# A minibinder for a two-component response regulator

Our target is a two-component system response regulator from a Candidatus Rokubacteria bacterium.

Target sequence: MARDIDVATKDPPTVCIVENDASLRRGLVRLVRGHRLTVEAFAWPGQVLRRLQAGQLHCAVLVLDIHLGKMSGFDLHDRLTQMGLSIPTIFMTGRDDTTSRERVRRLCAKAYLVKPFEDAALIGAIRMALKETR

Starting binder: QFYNFYFFLLVQKVDPEELDNITFEQFKELVKKYDPGAKKIPEKIMKKYLKEFKEMWKIFKEFPPYKASMKKKKKKKKKQ

This is the structural model for those sequences.
Amino acid sequence: MARDIDVATKDPPTVCIVENDASLRRGLVRLVRGHRLTVEAFAWPGQVLRRLQAGQLHCAVLVLDIHLGKMSGFDLHDRLTQMGLSIPTIFMTGRDDTTSRERVRRLCAKAYLVKPFEDAALIGAIRMALKETR
Amino acid sequence: QFYNFYFFLLVQKVDPEELDNITFEQFKELVKKYDPGAKKIPEKIMKKYLKEFKEMWKIFKEFPPYKASMKKKKKKKKKQ
Repeated sequence: MARDIDVATKDPPTVCIVENDASLRRGLVRLVRGHRLTVEAFAWPGQVLRRLQAGQLHCAVLVLDIHLGKMSGFDLHDRLTQMGLSIPTIFMTGRDDTTSRERVRRLCAKAYLVKPFEDAALIGAIRMALKETR
Repeated sequence: QFYNFYFFLLVQKVDPEELDNITFEQFKELVKKYDPGAKKIPEKIMKKYLKEFKEMWKIFKEFPPYKASMKKKKKKKKKQ
């Protein structure tokens, strides 16, 4: 009884994107929506944090730029973990280095995408991450 | 899961011809080449990753945006 009701109230999964470059952020939104996926995009880590803390947003997948200015994507991920949130995370970077690769691997991230990356790589990573949450 | 990580690591770095019919030994060497920390992964787990890689690659190599980008890379690789 209760299980059937829970299934019936399931919202479509939301892909959350955090990227401070406005042009890239808009392009990523168009790309993800073009593949019939629900997406919310944010320029700043604080925006997504406030929405998640308030229960006003449920991210099924998080697409997260490592370099977000003052707060890194790794810092945001650590903060979400401290809040008890375990969101499948895909990291994006403009700088591929050994330190970033090792940290992404240790965090068990779903993918590590080096800019510029192929559209298919991002969409594939998102779909694979969504399958694992189902 | 480490398999998604290694899948997208290799797809971004390795020519599609090398990924077709990839053997376990070739897969291990490519993974270690692009992620040296992978040398600590047990072979049983690496075999599981290879199986998942092959399943994902069969689908991914047919995505039109990927095929289009590979056509551009082959044209750009034409050297003087």

Nothing here comes from measurement; every structure and every effect is predicted.

## Binder helices 1, 4 and 5

We begin in binder helix 4. Carrying F60T, the binder is predicted to attach less firmly than the starting sequence, our working design. A large aromatic ring gives way to a small polar side chain, but neither version docks convincingly, so contacts cannot tell us why.

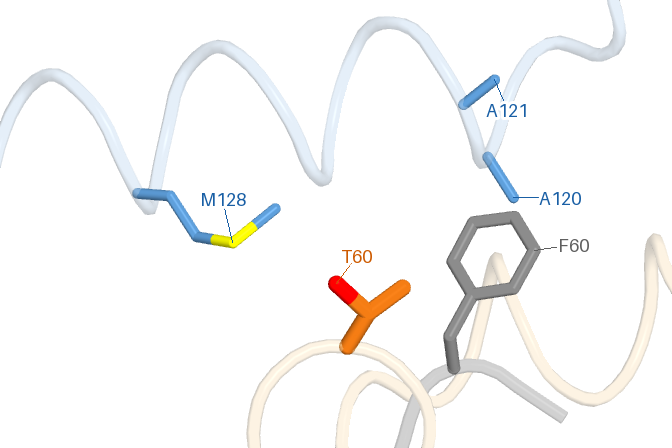
F60T near target Ala120, Ala121 and Met128, with the old side chain gray, the new one orange and target residues blue. Only one of the repeated predictions is pictured each time, with dashes for its possible hydrogen bonds; only those that persist from model to model count as bonds in the text.

Next, the helix 1 variant F2D is predicted to perform on par with the working design. The new aspartate finds no lasting partner on the target, and we keep Phe2.

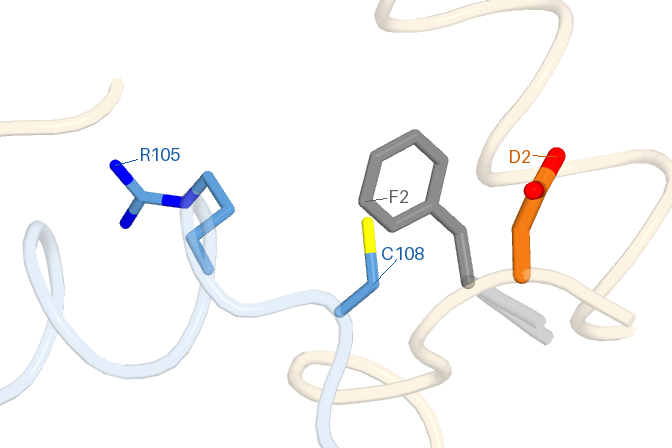
F2D near target Arg105 and Cys108.

Once Y66H is made in helix 5, the modelled interaction is undermined. Histidine is smaller and more polar than tyrosine, but with both placements uncertain, the cause stays open.

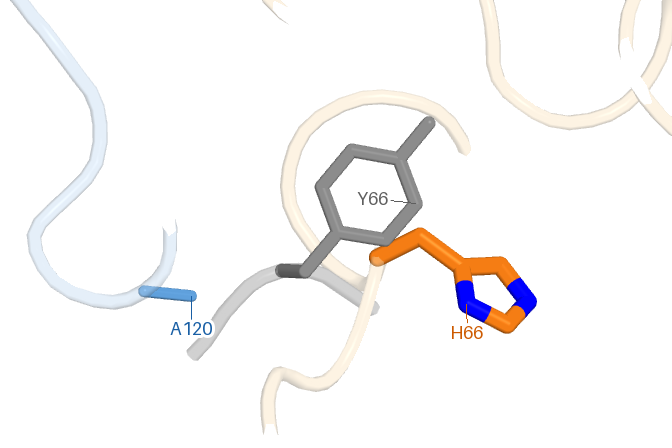
Y66H near target Ala120.

With F8I and Y66F installed together, we expect an inferior binder. Position 8 in helix 1 loses its ring and position 66 its hydroxyl. Again there is no reliable complex, and we cannot divide the blame.

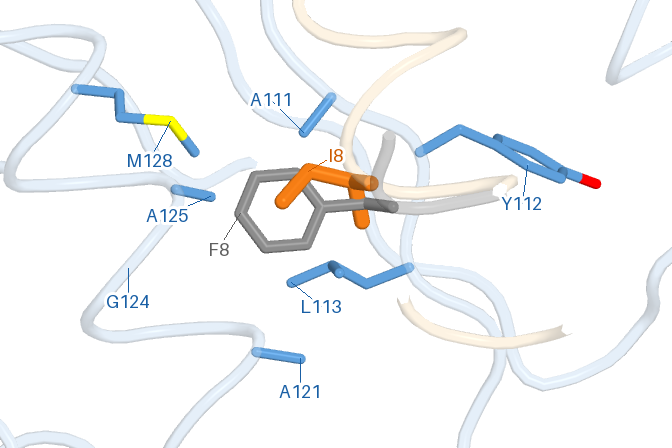
F8I among target Ala111, Tyr112, Leu113, Ala121, Gly124, Ala125 and Met128.

## The surface around target Glu118, Ala120 and Met128

Carrying K73R in helix 5, the binder is expected to hold on more firmly. Where we had no trustworthy placement, we now see Arg73 in a salt bridge with target Glu118. Lysine is positive too, so the advantage may lie in arginine's longer reach and its flat guanidinium group, which pairs well with a carboxylate. This candidate becomes the working design.

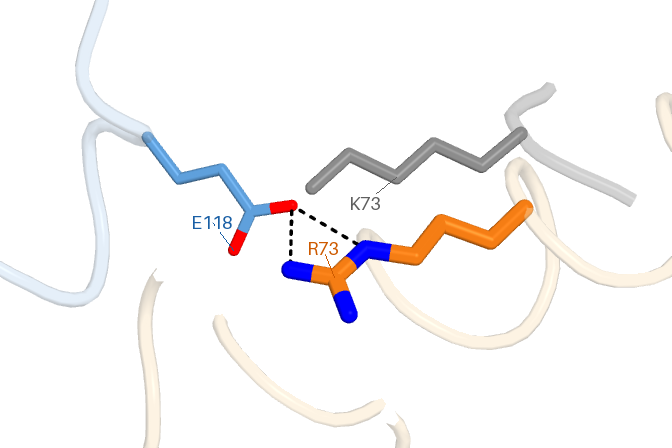
K73R with target Glu118.

The Y66S variant performs far worse in prediction than the working design. Tyr66 only grazes target Ala120, yet with serine the complex is no longer well defined. So light a contact hardly explains this; perhaps the ring supports the binder's own structure.

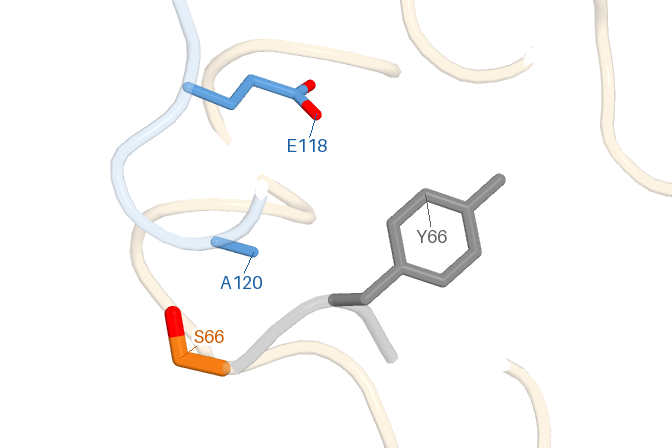
Y66S, overlaid on the earlier design's pose, near target Glu118 and Ala120.

Once M56V is made in helix 4, the predicted interaction is about unchanged. Valine rests against target Met128 just as methionine does, although binder Tyr6 slips off target Arg105. Met56 stays for now.

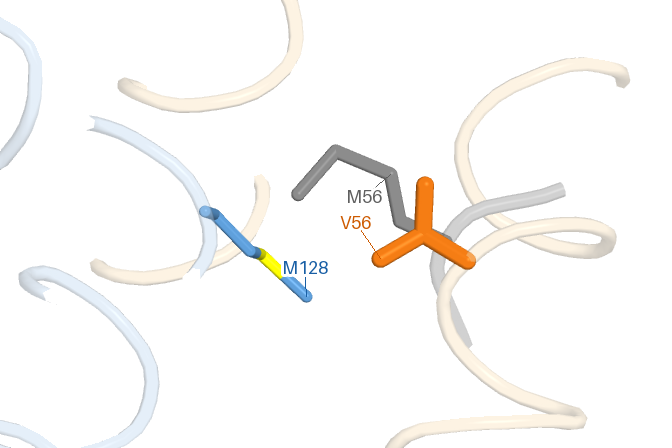
M56V with target Met128.

With F2Q and F60Y installed, the computation gives us a superior binder. Phe2 has no stable contact, whereas Gln2 hydrogen-bonds to the backbone of target Arg105. Position 60 trades packing against target Met128 for packing against Ala120, with a hydrogen bond to that residue's backbone. Binder Ser69 also settles against target Glu118. Both new side chains offer polar groups that phenylalanine lacks, which plausibly helps, but we cannot credit either alone. We carry both forward.

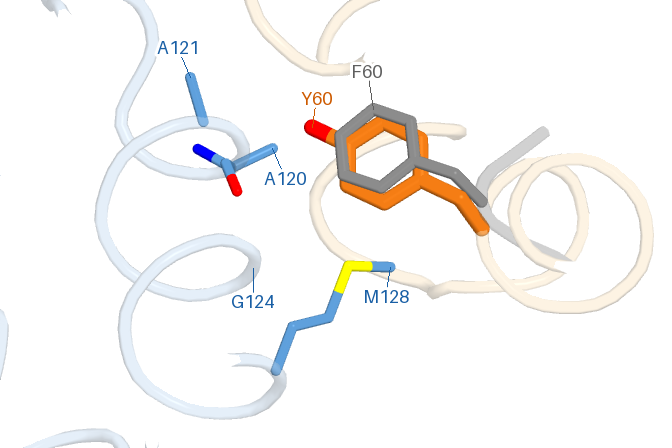
F60Y near target Ala120, Ala121, Gly124 and Met128.

## Helix 1 and the approach to helix 5

Carrying N4S in helix 1, the binder is predicted to attach more firmly. Asn4 leans on Lys110, in a target loop; Ser4 hydrogen-bonds to its backbone. Next door, binder Phe5 gains a backbone-to-backbone hydrogen bond with Lys110, while binder Phe63 loses touch with target Gly124. The shorter side chain probably lets the two main chains draw closer. Ser4 joins the working design.

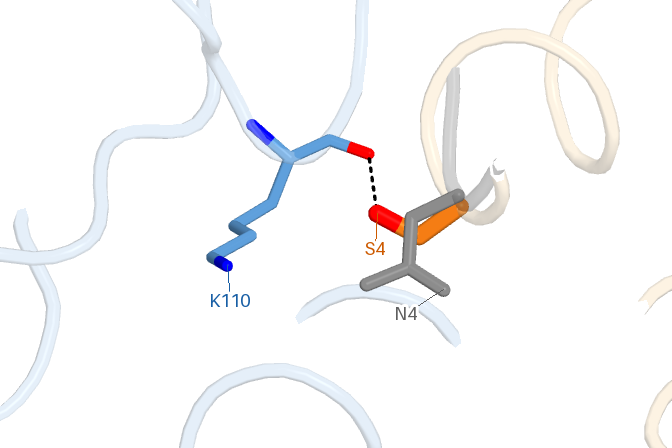
N4S with target Lys110.

In helix 5, the P65L variant is expected to match the working design. Pro65 sits against target Ala120, and leucine reaches Asp119 and Ile123 as well. Notice that the wider contact brings no predicted gain. We keep proline.

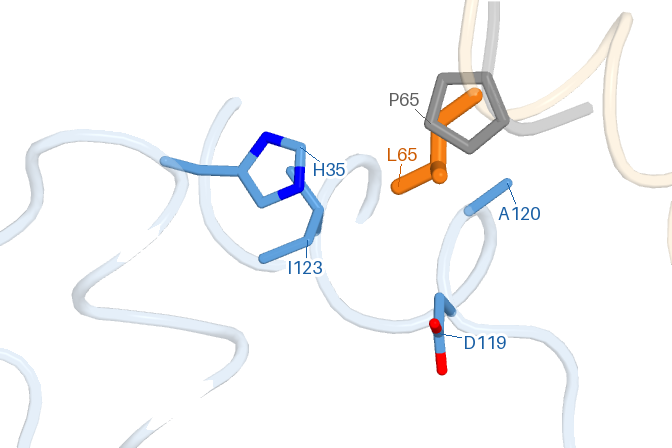
P65L near target His35, Asp119, Ala120 and Ile123.

Once R73W is made, the computed interaction weakens. Uncharged tryptophan cannot form the salt bridge to target Glu118 and finds no steady substitute. Binder Phe5 also loses its backbone bond to target Lys110. That supports a role for the charge pair, and Arg73 stays.

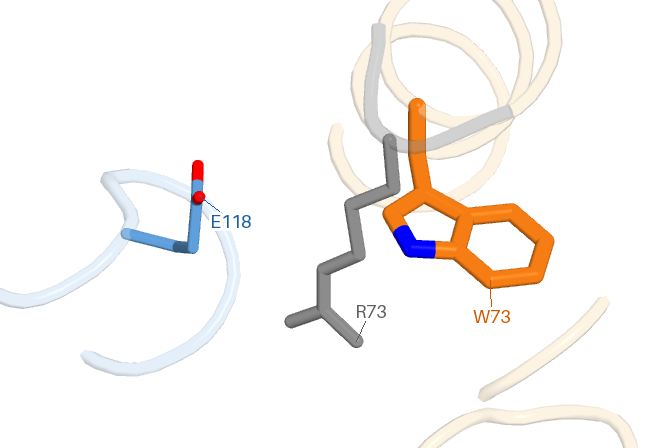
R73W near target Glu118.

With F7W and F63L installed, we predict a markedly inferior binder. Phe7, in helix 1, just brushes target Met128, while Phe63, in the loop before helix 5, lies against Ala120 and Ile123. The candidate has no dependable docking arrangement. Added bulk at 7, the missing ring at 63, or both could be responsible.

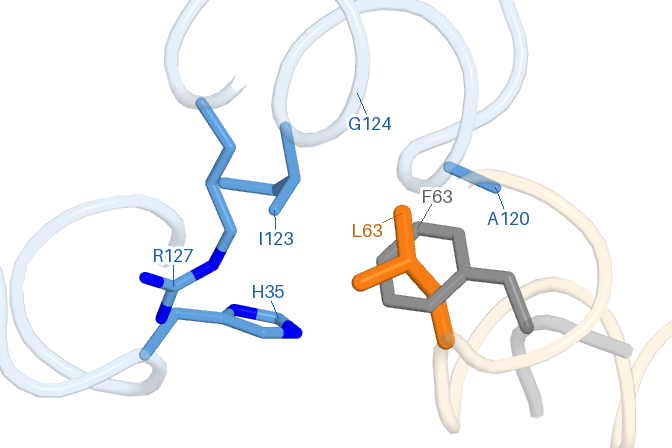
F63L near target His35, Ala120, Ile123, Gly124 and Arg127.

Carrying F5Y, the binder should attach about as firmly, according to the prediction. Tyrosine keeps phenylalanine's packing against target Val104, Arg105 and Tyr112 and the backbone bond to Lys110, giving up Arg101. Either ring seems to suit this patch, and we retain Phe5.

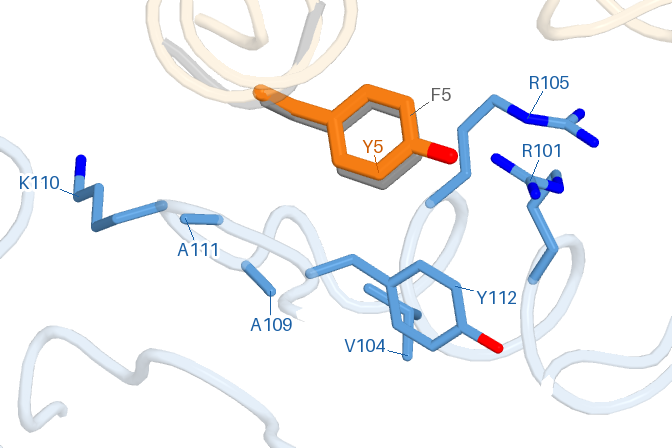
F5Y among target Arg101, Val104, Arg105, Ala109, Lys110, Ala111 and Tyr112.

The P65M variant is predicted to perform far worse than the working design. Methionine reaches beyond target Ala120 to His35 and Asp119, and the binder shifts. Its Phe8 picks up target Leu113 and its Phe63 regains Gly124, but Gln2 loses the hydrogen bond to Arg105, and Phe5 leaves Val104 and Arg105. Since leucine is tolerated, losing proline is unlikely to be the problem. Methionine's longer reach may instead lever helix 1 out of place.

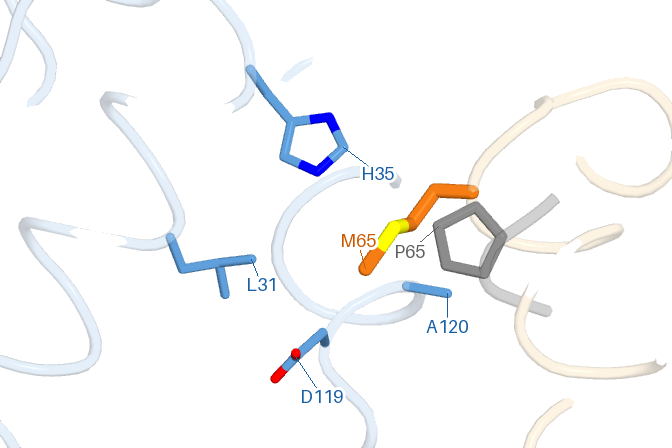
P65M near target Leu31, His35, Asp119 and Ala120.

## From helix 4 through the loop into helix 5

Once M56V is made again, now alongside Gln2, Ser4 and Tyr60, the predicted interaction is strengthened. Position 56 touches target Met128 before and after, and binder Ser4 adds packing against target Lys110. The local contact does not explain the gain, but we learn that a neutral substitution can help in another background. Val56 enters the working design.

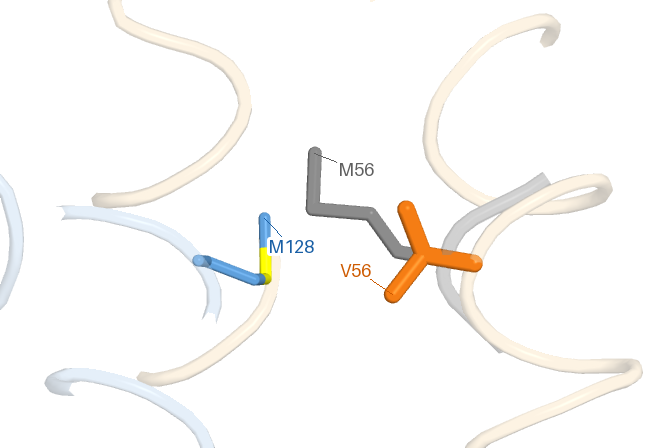
M56V beside target Met128.

With S69Q installed in helix 5, we expect a much poorer binder. Serine and glutamine both lie against target Glu118, so the contacts leave this unexplained. There may be too little room for the longer side chain. Ser69 stays.

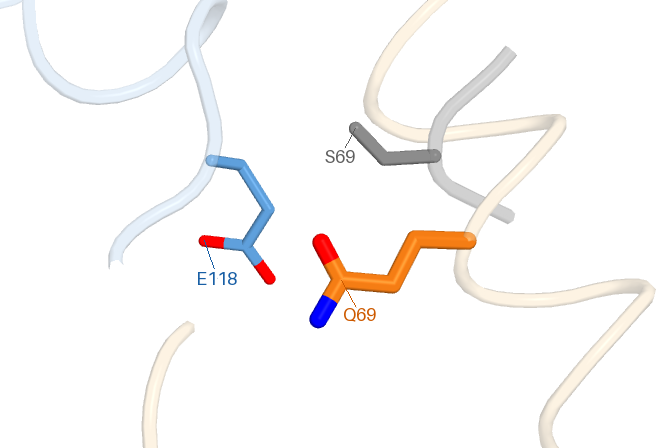
S69Q with target Glu118.

Carrying I59E and F63D, the binder is predicted to attach far less firmly. Position 59, in helix 4, has no persistent target contact either way. Asp63 forms a salt bridge with target Arg127, replacing the ring's packing on Ala120 and Ile123. Elsewhere, binder Gln12 hydrogen-bonds to the backbone of target Val114, and binder Lys13 pairs with target Asp96. However, binder Ser4, Gln12 and Asp35 lose, respectively, packing on Lys110, packing on Ala121 and a salt bridge to Arg101. New charge pairs apparently fail to repay these losses, though Glu59 could also disturb the binder's fold. We keep neither substitution.

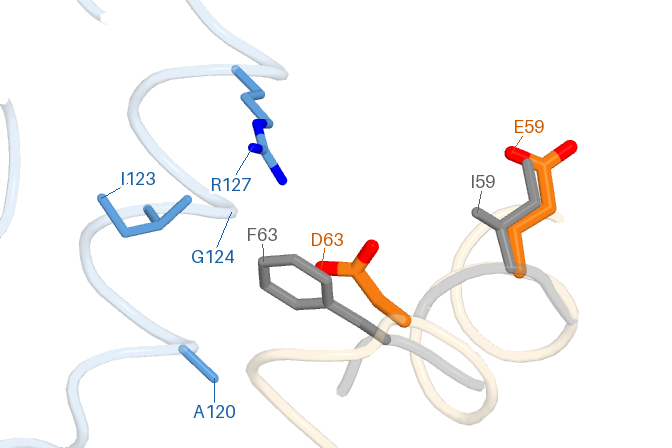
F63D and I59E with target Ala120, Ile123, Gly124 and Arg127.

The Y66Q variant falls far below the working design in predicted binding. As with serine, a glancing contact with target Ala120 gives way to an ill-defined complex. Again, we suspect tyrosine matters for more than what it touches on the target.

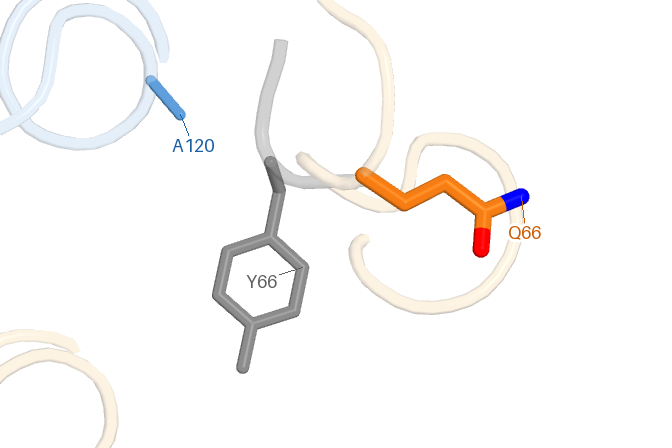
Y66Q, overlaid on the earlier design's pose, near target Ala120.

## The whole interface

Our best design carries F2Q, N4S, M56V, F60Y and K73R. It is predicted to bind far better than the start, with a confidently modelled interface.

Final binder: QQYSFYFFLLVQKVDPEELDNITFEQFKELVKKYDPGAKKIPEKIMKKYLKEFKEVWKIYKEFPPYKASMKKRKKKKKKQ

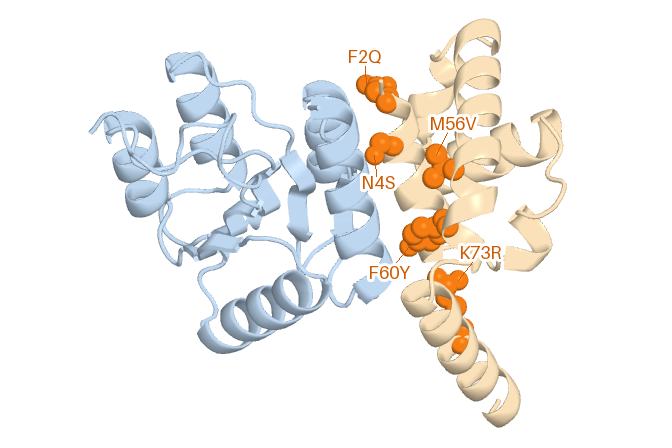
The final complex, with the target pale blue, the binder pale orange and side chains that differ from the start as orange spheres.

So what does this target want? The predictions favor polar side chains that reach its backbone: binder Gln2 to Arg105, a small Ser4 to Lys110, Gln12 to Tyr112, and Tyr60 to Ala120 and Ala121.

They also favor rings on its nonpolar patches. Binder position 5 accepts phenylalanine or tyrosine against Val104, Arg105 and Tyr112. Phe8 covers Ala111, Ala121, Gly124, Ala125 and Met128, and Phe63 covers Ala120 and Ile123, though neither is tested alone. A compact Val56 suits target Met128.

For charge, the modelled preference is binder Arg73 opposite target Glu118, with a small Ser69 alongside. Binder Asp35 pairs with target Arg101 and Arg105, although it is never varied.

Finally, the predictions argue against replacing Tyr66, against methionine at 65, glutamine at 69 or tryptophan at 73, and against making positions 59 and 63 acidic together. They favor additions that leave the existing backbone bonds and ring packing in place.